Mutating a Minibinder Against the N-terminal Domain of PilC

The starting design was a 76-residue minibinder that laid its first and third helices against a largely helical surface of its target, the N-terminal domain of the type IV pilus assembly protein PilC from Gammaproteobacteria. All structures and outcomes described here were computed, not measured.

Target sequence: MATKQKKSVTYNWQGKDKSGNTSKGKIDAVDLATAKALLRKQGILPKKLAKESSLSLFSDKNAAIKPLDIAYFTRQIATMMRAGVPLLQGMDIVANGVEKTKVKELINDIRSSVNGGQDFAASLEGHPKYFDDLYCSLVSAGEQSGALETMLDRIATYKEKVESLKKK

Starting binder: SKNPKANLTKAQILEFVPFFIFALAADKPDPANEKRLEALIKKHGADPKAAKLFRKILRLIQKANREVEKLEKAKQ

Structure prediction before any mutation:
């Protein structure tokens, strides 16, 4: 039957709230113009507003590196090494699979250092904003013992737990 | 030497690795794992480089576990 009815759809938005802080959220509206109007009524000035779909809508390739990105990197390297993929190849695969340019650049910089003969732990120490003393110390122990993938697996689990607790 | 830390045997490190894994913010943290790590560090106290490294790691694990505990309390 003909559909004259308008259905609400979910829109993902990112913008500034009344306090001027960047925030993100979802809003239901029948179209984009209505979604904008509702957000402005709430005092939100949307910079990005798009229909929610099966794809990510607020992916910013220049977005800052987040702790969850480091957890993802750690998990992926551990998984690949468990499957017998060498460290250098694993980093290449992960770098090619991420969309965030800053994450890709970080991984490629680490990969270049390891390819140039640095230990993995030493290469991570060059990026202390993202790999703290605990991370690097455990990687160093794993590297020296041949248990790197097991240690990375545990670090990934720890970081995933921390991020899960922050989310709740 | 430059790459591996000198004076650490693979056997020394392999003995510690399971306890590092279990001590770091496990699903069911067990304070006895930290005591086991302390006992293991004392057992290898004759190798001061190994003992120093493993004490550093233990201190860092304890700090990480306190941070997790703070986050858990903040959720309540």
């Amino acid at each position: 039957m003909a559909t004259k009815q308008k259905k609400s759809v979910t829109y993902n938005w990112q913008g500034k709230d009344k306090s001027g802080n960047t925030s993100k959220g979802k809003i239901d509206a029948v179209d984009l113009a209505t979604a904008k109007a509702l957000l402005r009524k709430q005092g939100i000035l949307p910079k990005k507003l798009a229909k929610e779909s099966s794809l990510s809508l607020f992916s910013d390739k220049n977005a800052a590196i987040k702790p969850l990105d480091i957890a993802y990197f750690t998990r992926q390297i551990a998984t690949m090494m468990r499957a017998g993929v060498p460290l250098l190849q694993g980093m290449d695969i992960v770098a090619n699979g991420v969309e965030k340019t800053k994450v890709k650049e970080l991984i490629n910089d680490i990969r270049s250092s390891v390819n140039g003969g640095q230990d993995f732990a030493a290469s991570l120490e060059g990026h202390p904003k993202y790999f703290d003393d605990l991370y690097c110390s455990l990687v160093s122990a794993g590297e020296q013992s041949g248990a790197l993938e097991t240690m990375l697996d545990r670090i990934a689990t720890y970081k995933e737990k921390v991020e899960s607790l922050k989310k709740k | 030497s430059k790459n591996p830390k000198a004076n650490l045997t693979k056997a020394q490190i392999l003995e510690f690795v399971p306890f590092f894994i279990f001590a770091l913010a496990a699903d069911k943290p067990d304070p006895a794992n930290e005591k086991r790590l302390e006992a293991l560090i004392k057992k290898h106290g004759a190798d001061p480089k190994a003992a120093k490294l493993f004490r550093k790691i233990l201190r860092l694990i304890q700090k990480a576990n306190r941070e997790v505990e703070k986050l858990e309390k903040a959720k309540q």

On binder helix 1, K10, I13 and L14 gathered around target S145, while V17, F20 and I21 met target M151. Near the end of that helix, the backbone hydrogen-bonded to target R154 and K161. Helix 3 ran from target D133 and L134, past Y158, to L165 and K168, with salt bridges from binder K56 to target D133 and from binder E72 to target K161.

Each candidate was made from the baseline, the best design so far, and compared with it. All mutations were in the binder; residues numbered above 100 belong to the target.

1. N3I/L71F was predicted to render the binder less sticky toward the target. Loop residue N3 had no stable partner, whereas L71 on helix 3 rested against target V162 and L165. The candidate could not be placed reliably, so crowding by the larger phenylalanine was only a possible explanation.

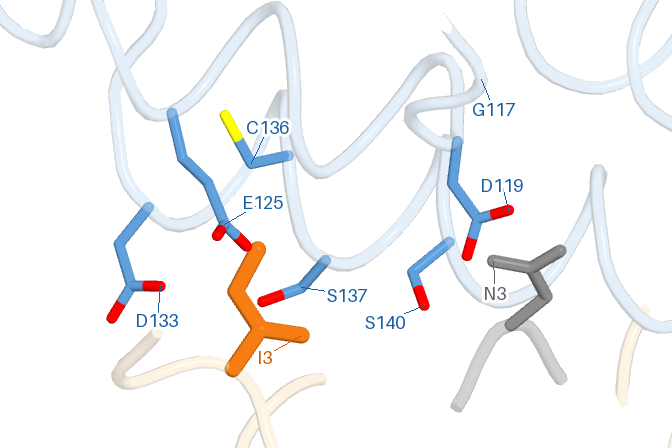
N3I is overlaid on the earlier pose near target E125, S137 and S140, with the old side chain gray, the new one orange and target residues blue. The close-ups each come from a single predicted structure, whose polar contacts are dashed; only those that persist from model to model count as bonds in the text.

2. With N3K/I21A in place, the binder appeared to match the baseline in predicted binding. Alanine gave up I21's packing against target T150, M151 and R154 but kept the backbone hydrogen bond to R154, and K3 found no lasting partner. A new salt bridge from binder D27 to target K161 may have compensated. Neither mutation was kept.

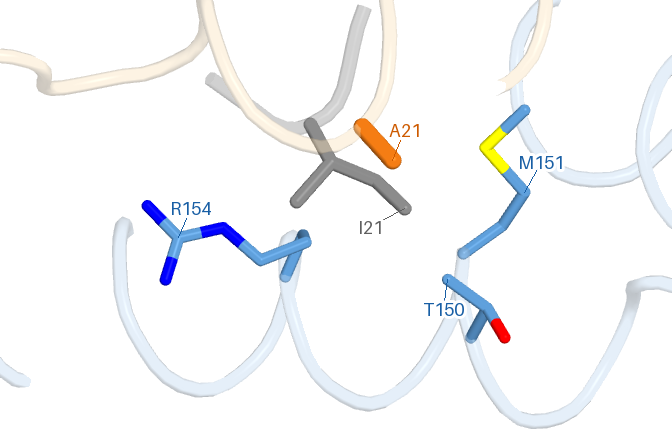
I21A is shown beside target T150, M151 and R154.

3. L60F/L71V gave what was computed to be a far worse binder. The two leucines had supported helix 3, L60 against target D133 and L134, and L71 against V162 and L165. No dependable pose emerged to show whether added bulk or lost reach mattered more.

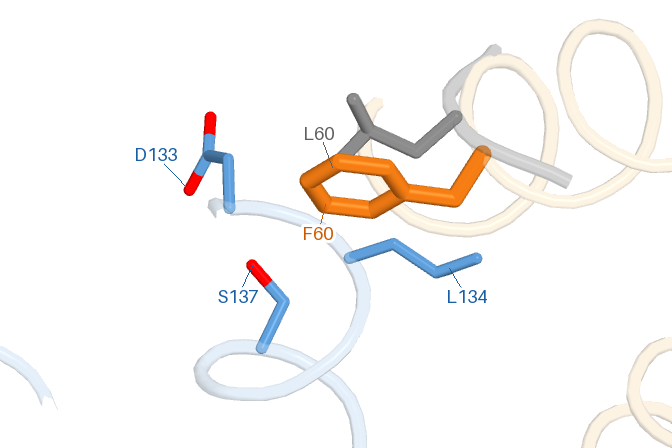
L60F is overlaid on the earlier pose beside target D133, L134 and S137.

4. Carrying F20N/I21N/L24K/D27N, the binder was expected to bind about as well as the baseline. The polar replacements lost helix 1's packing around target L138, M151 and Y158, and the pose shifted. Binder S1 and K2 now hydrogen-bonded to target E125, and N3 to S137. The tie thus concerned a different arrangement, and the starting design remained the baseline.

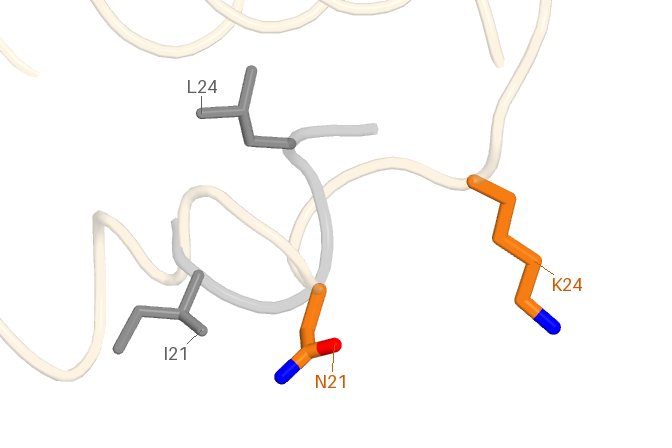
I21N and L24K are shown with the old binder overlaid on the new pose.

5. K5L/E67R/K70R/K75N rendered the binder stickier in the prediction. Loop position 5 moved from target Q144 to A141, a suitable nonpolar partner for leucine, and binder N3 gained a hydrogen bond to Q144. On helix 3, N75 bonded to the backbone of target L165 where lysine had reached that of K168. R70 made no lasting contact, and R67 sat near the like charge of target K166. All four mutations entered the baseline, though not all need have helped.

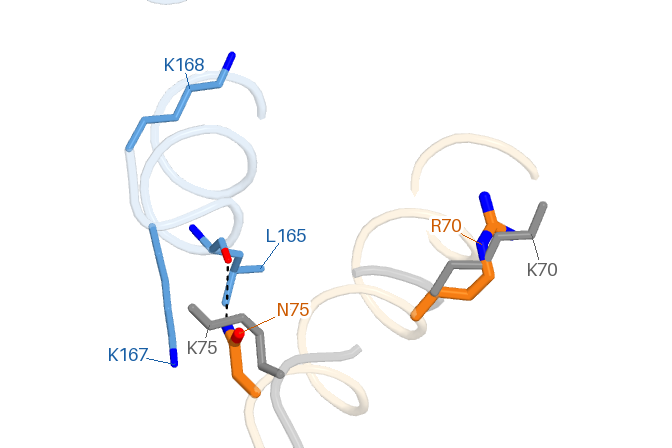
K75N and K70R are shown with target L165, K167 and K168.

6. With L24V in place, the modelled binder underperformed the baseline. Leucine, late in helix 1, had lain against target R154 and Y158. Valine kept R154 but exchanged Y158 for L138, and binder N3 lost its hydrogen bond. Leucine's longer reach toward the aromatic ring may have suited this site better.

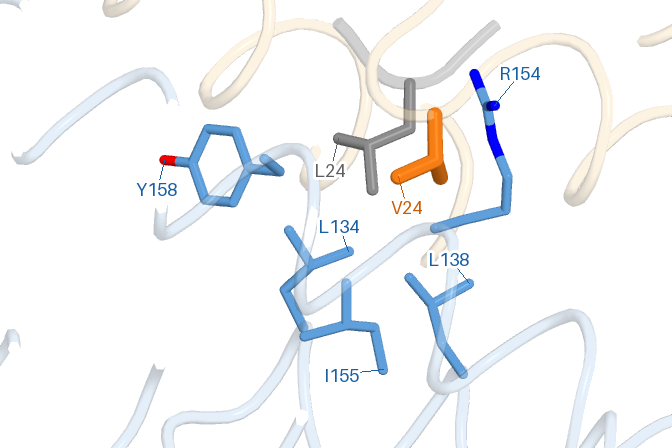
L24V is shown among target L138, R154 and Y158.

7. L14N/V17Y/E72F/N75L made for a much worse binder by prediction. L14 and V17 had touched target S145 and M151, E72 had paired with K161, and N75 had bonded to the backbone of L165. With both helices altered and no trustworthy pose, no single mutation could be blamed.

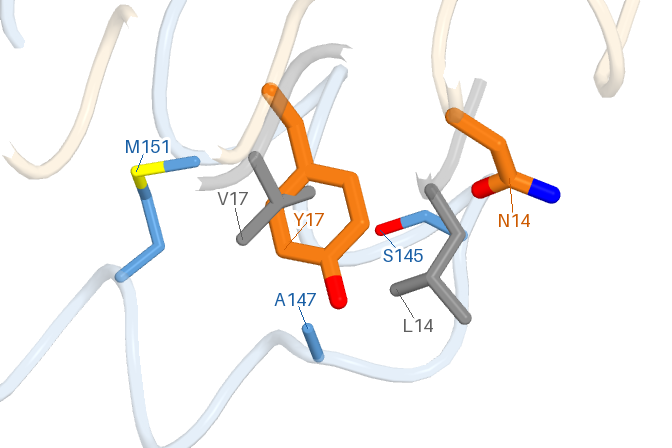
V17Y and L14N are shown with target S145, A147 and M151.

8. Carrying N3Q/K10M/L53R/I61V, the binder was predicted to be weaker than the baseline. Glutamine lost N3's hydrogen bond to target Q144. M10 settled against Q144 and R53 bonded to target S140, but these gains were apparently insufficient. Position 61 only grazed target L134, before and after.

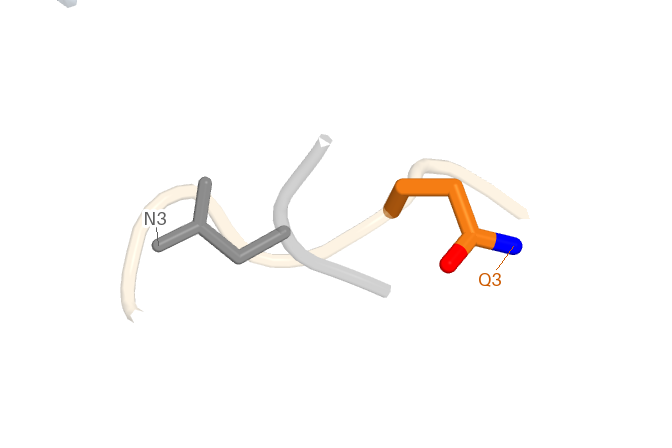
N3Q is shown with the old binder overlaid on the new pose.

9. I61V alone left the modelled binder less sticky. Either side chain on helix 3 merely brushed target L134, so the contacts did not explain the loss. The missing methyl group may have mattered to the binder's own packing, and could have contributed to the previous result.

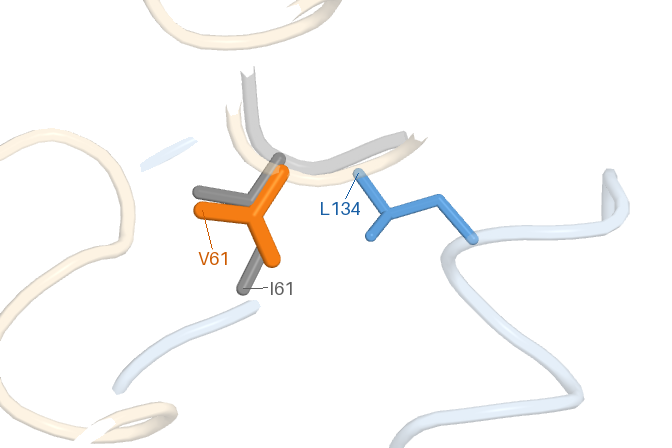
I61V is shown beside target L134.

10. With N75K in place, the binder fell short of the baseline in predicted binding. The restored lysine lay against target L165 and K168 but lacked asparagine's hydrogen bond to the L165 backbone. This reversal suggested that the short amide had contributed to the gain in candidate 5.

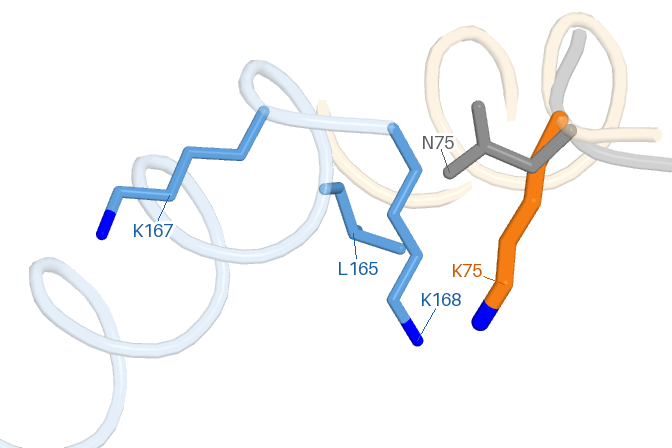
N75K is shown with target L165, K167 and K168.

11. A64L yielded a far worse binder in the computation. Alanine on helix 3 had sat directly against target Y158, and the mutant had no reliable pose. Leucine probably needed more room than this close approach allowed.

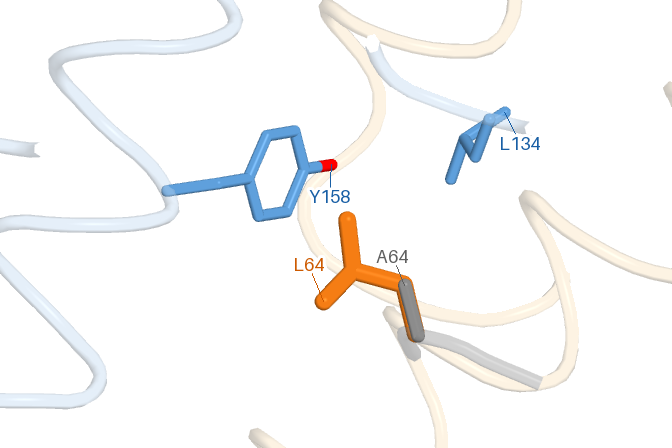
A64L is shown beside target L134 and Y158.

12. Carrying N3K, the binder was expected to be weaker than the baseline. Lysine surrendered the hydrogen bond to target Q144 and scarcely reached E125. In candidate 2, where the same mutation had been part of a neutral pair, there had been no such bond to lose.

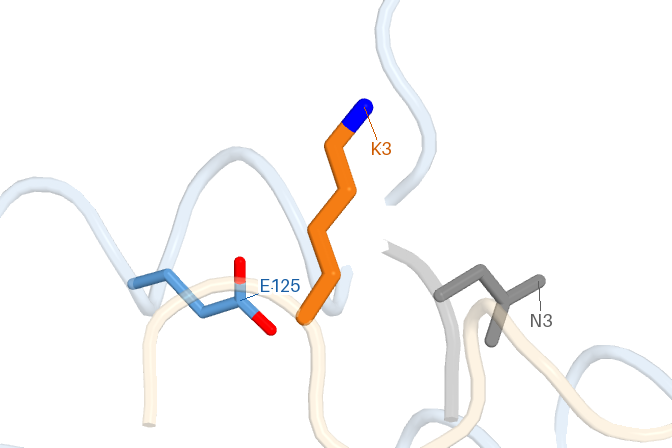
N3K is shown near target E125, with the old binder overlaid on the new pose.

13. V17Y was predicted to make the binder less sticky. Tyrosine kept valine's contact with target M151 and added S145 and A147, while binder K56 regained its salt bridge to D133. The added contacts did not explain the loss, although a large ring may have fitted poorly under helix 1. The drop was smaller than in candidate 7, implicating the other mutations there too.

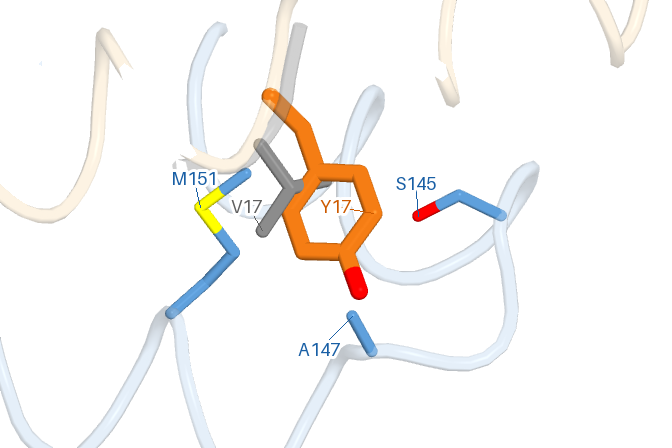
V17Y is shown against target S145, A147 and M151.

14. With N3H/L60K/I61L/V68W in place, the modelled binder fell far below the baseline. Its placement was uncertain, leaving several plausible causes. Histidine replaced the partner of target Q144, lysine put a charge where leucine had met target L134, and tryptophan added bulk where valine had fitted against Y158 and K161.

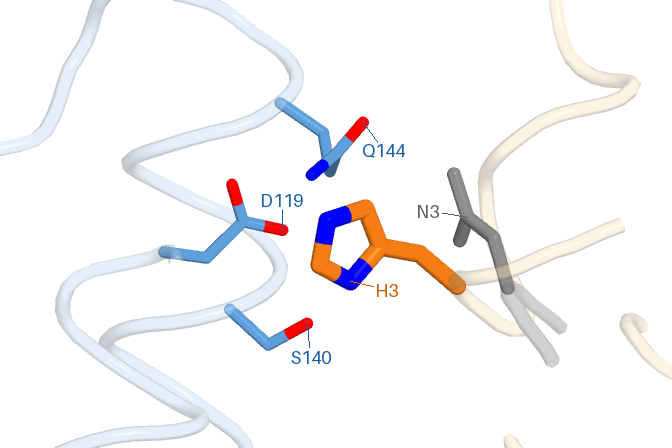
N3H is overlaid on the earlier pose near target D119, S140 and Q144.

15. A25K produced what was predicted to be a worse binder. Alanine near the end of helix 1 had touched target Y158 and bonded through its backbone to R154. Lysine kept neither contact, perhaps because a long, positive side chain was unwelcome beside that arginine.

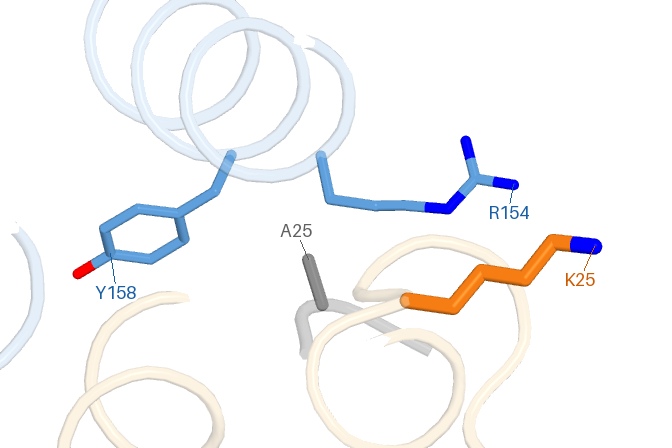
A25K is shown with target R154 and Y158.

16. Carrying F22E/P29A, the binder was predicted to be far stronger than the baseline. Neither position 22 on helix 1 nor position 29 in the following loop held the target before or after, and binder L24 lost its backbone hydrogen bond to R154. The contacts therefore offered no explanation. Glutamate may have complemented the target's positive residues from a distance, or alanine may have relaxed the loop. Both mutations were carried forward.

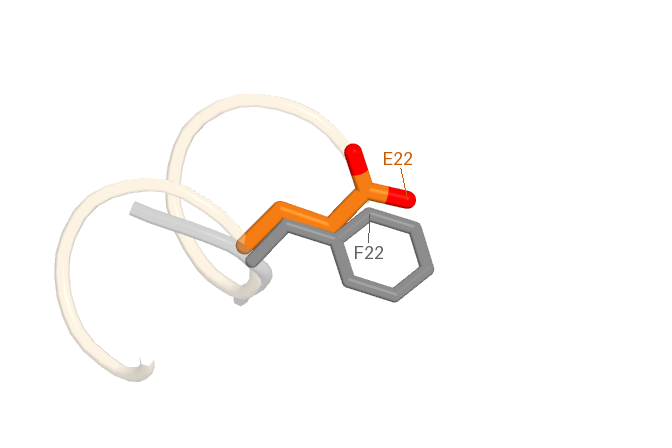
F22E is shown with no target residue close enough to draw.

17. L53F rendered the modelled binder stickier toward the target. Leucine on helix 3 had only skimmed target S137, whereas phenylalanine packed against it. The broader ring probably filled spare room at the edge of the interface, and the mutation was kept.

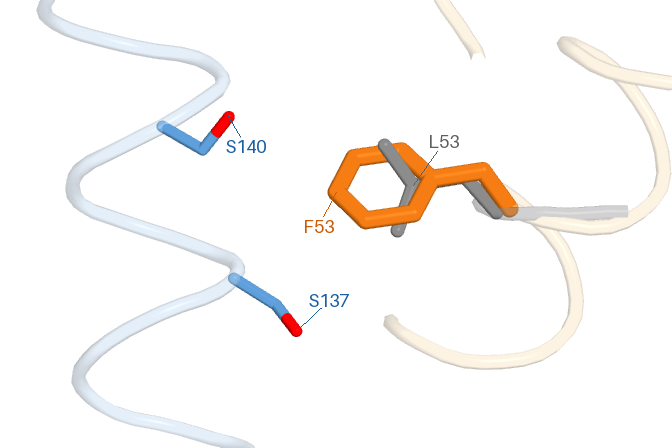
L53F is shown beside target S137 and S140.

Candidate 17 was the best design overall. It carried K5L/F22E/P29A/L53F/E67R/K70R/K75N, had a confidently modelled interface, and was predicted to bind far better than the starting design.

Final binder: SKNPLANLTKAQILEFVPFFIEALAADKADPANEKRLEALIKKHGADPKAAKFFRKILRLIQKANRRVERLEKANQ

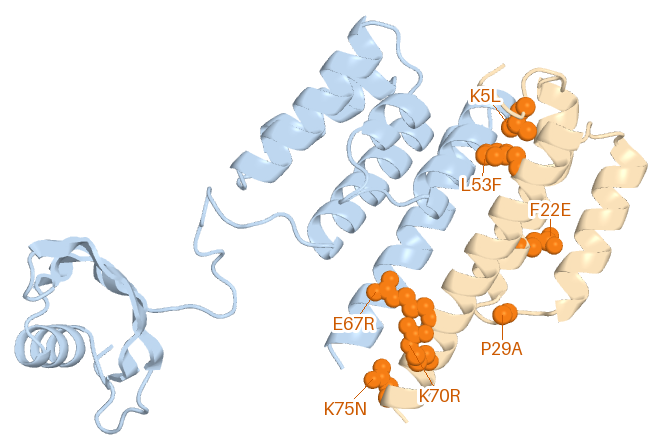
The final complex is shown with the target pale blue, the binder pale orange and the side chains that differ from the start as orange spheres.

Against this target, the predictions favored two helices with largely nonpolar contact faces. On binder helix 1, I13, L14, V17, I21 and L24 covered the target from A141 to Y158, with valine preferred to tyrosine at 17 and leucine to valine at 24. Position 21 seemed more tolerant. On helix 3, I57, L60, V68 and L71 supplied aliphatic packing, and an aromatic ring at 53 met target S137. Alanine suited the close approaches at binder positions 25 and 64.

Around this core, the predictions favored asparagines at 3 and 75, bonded to target Q144 and the L165 backbone. The best design also paired binder K56 with target D133, and binder D27 and E72 with target K161. Residues with little or no target contact mattered too, namely I61 and the E22/A29 pair. The predictions argued against bulk at 17 or 64, lysine at 3, 25 or 75, and shortening 24 or 61. Replacements at 60, 68 and 71 also fared poorly, though they were tested only in combinations.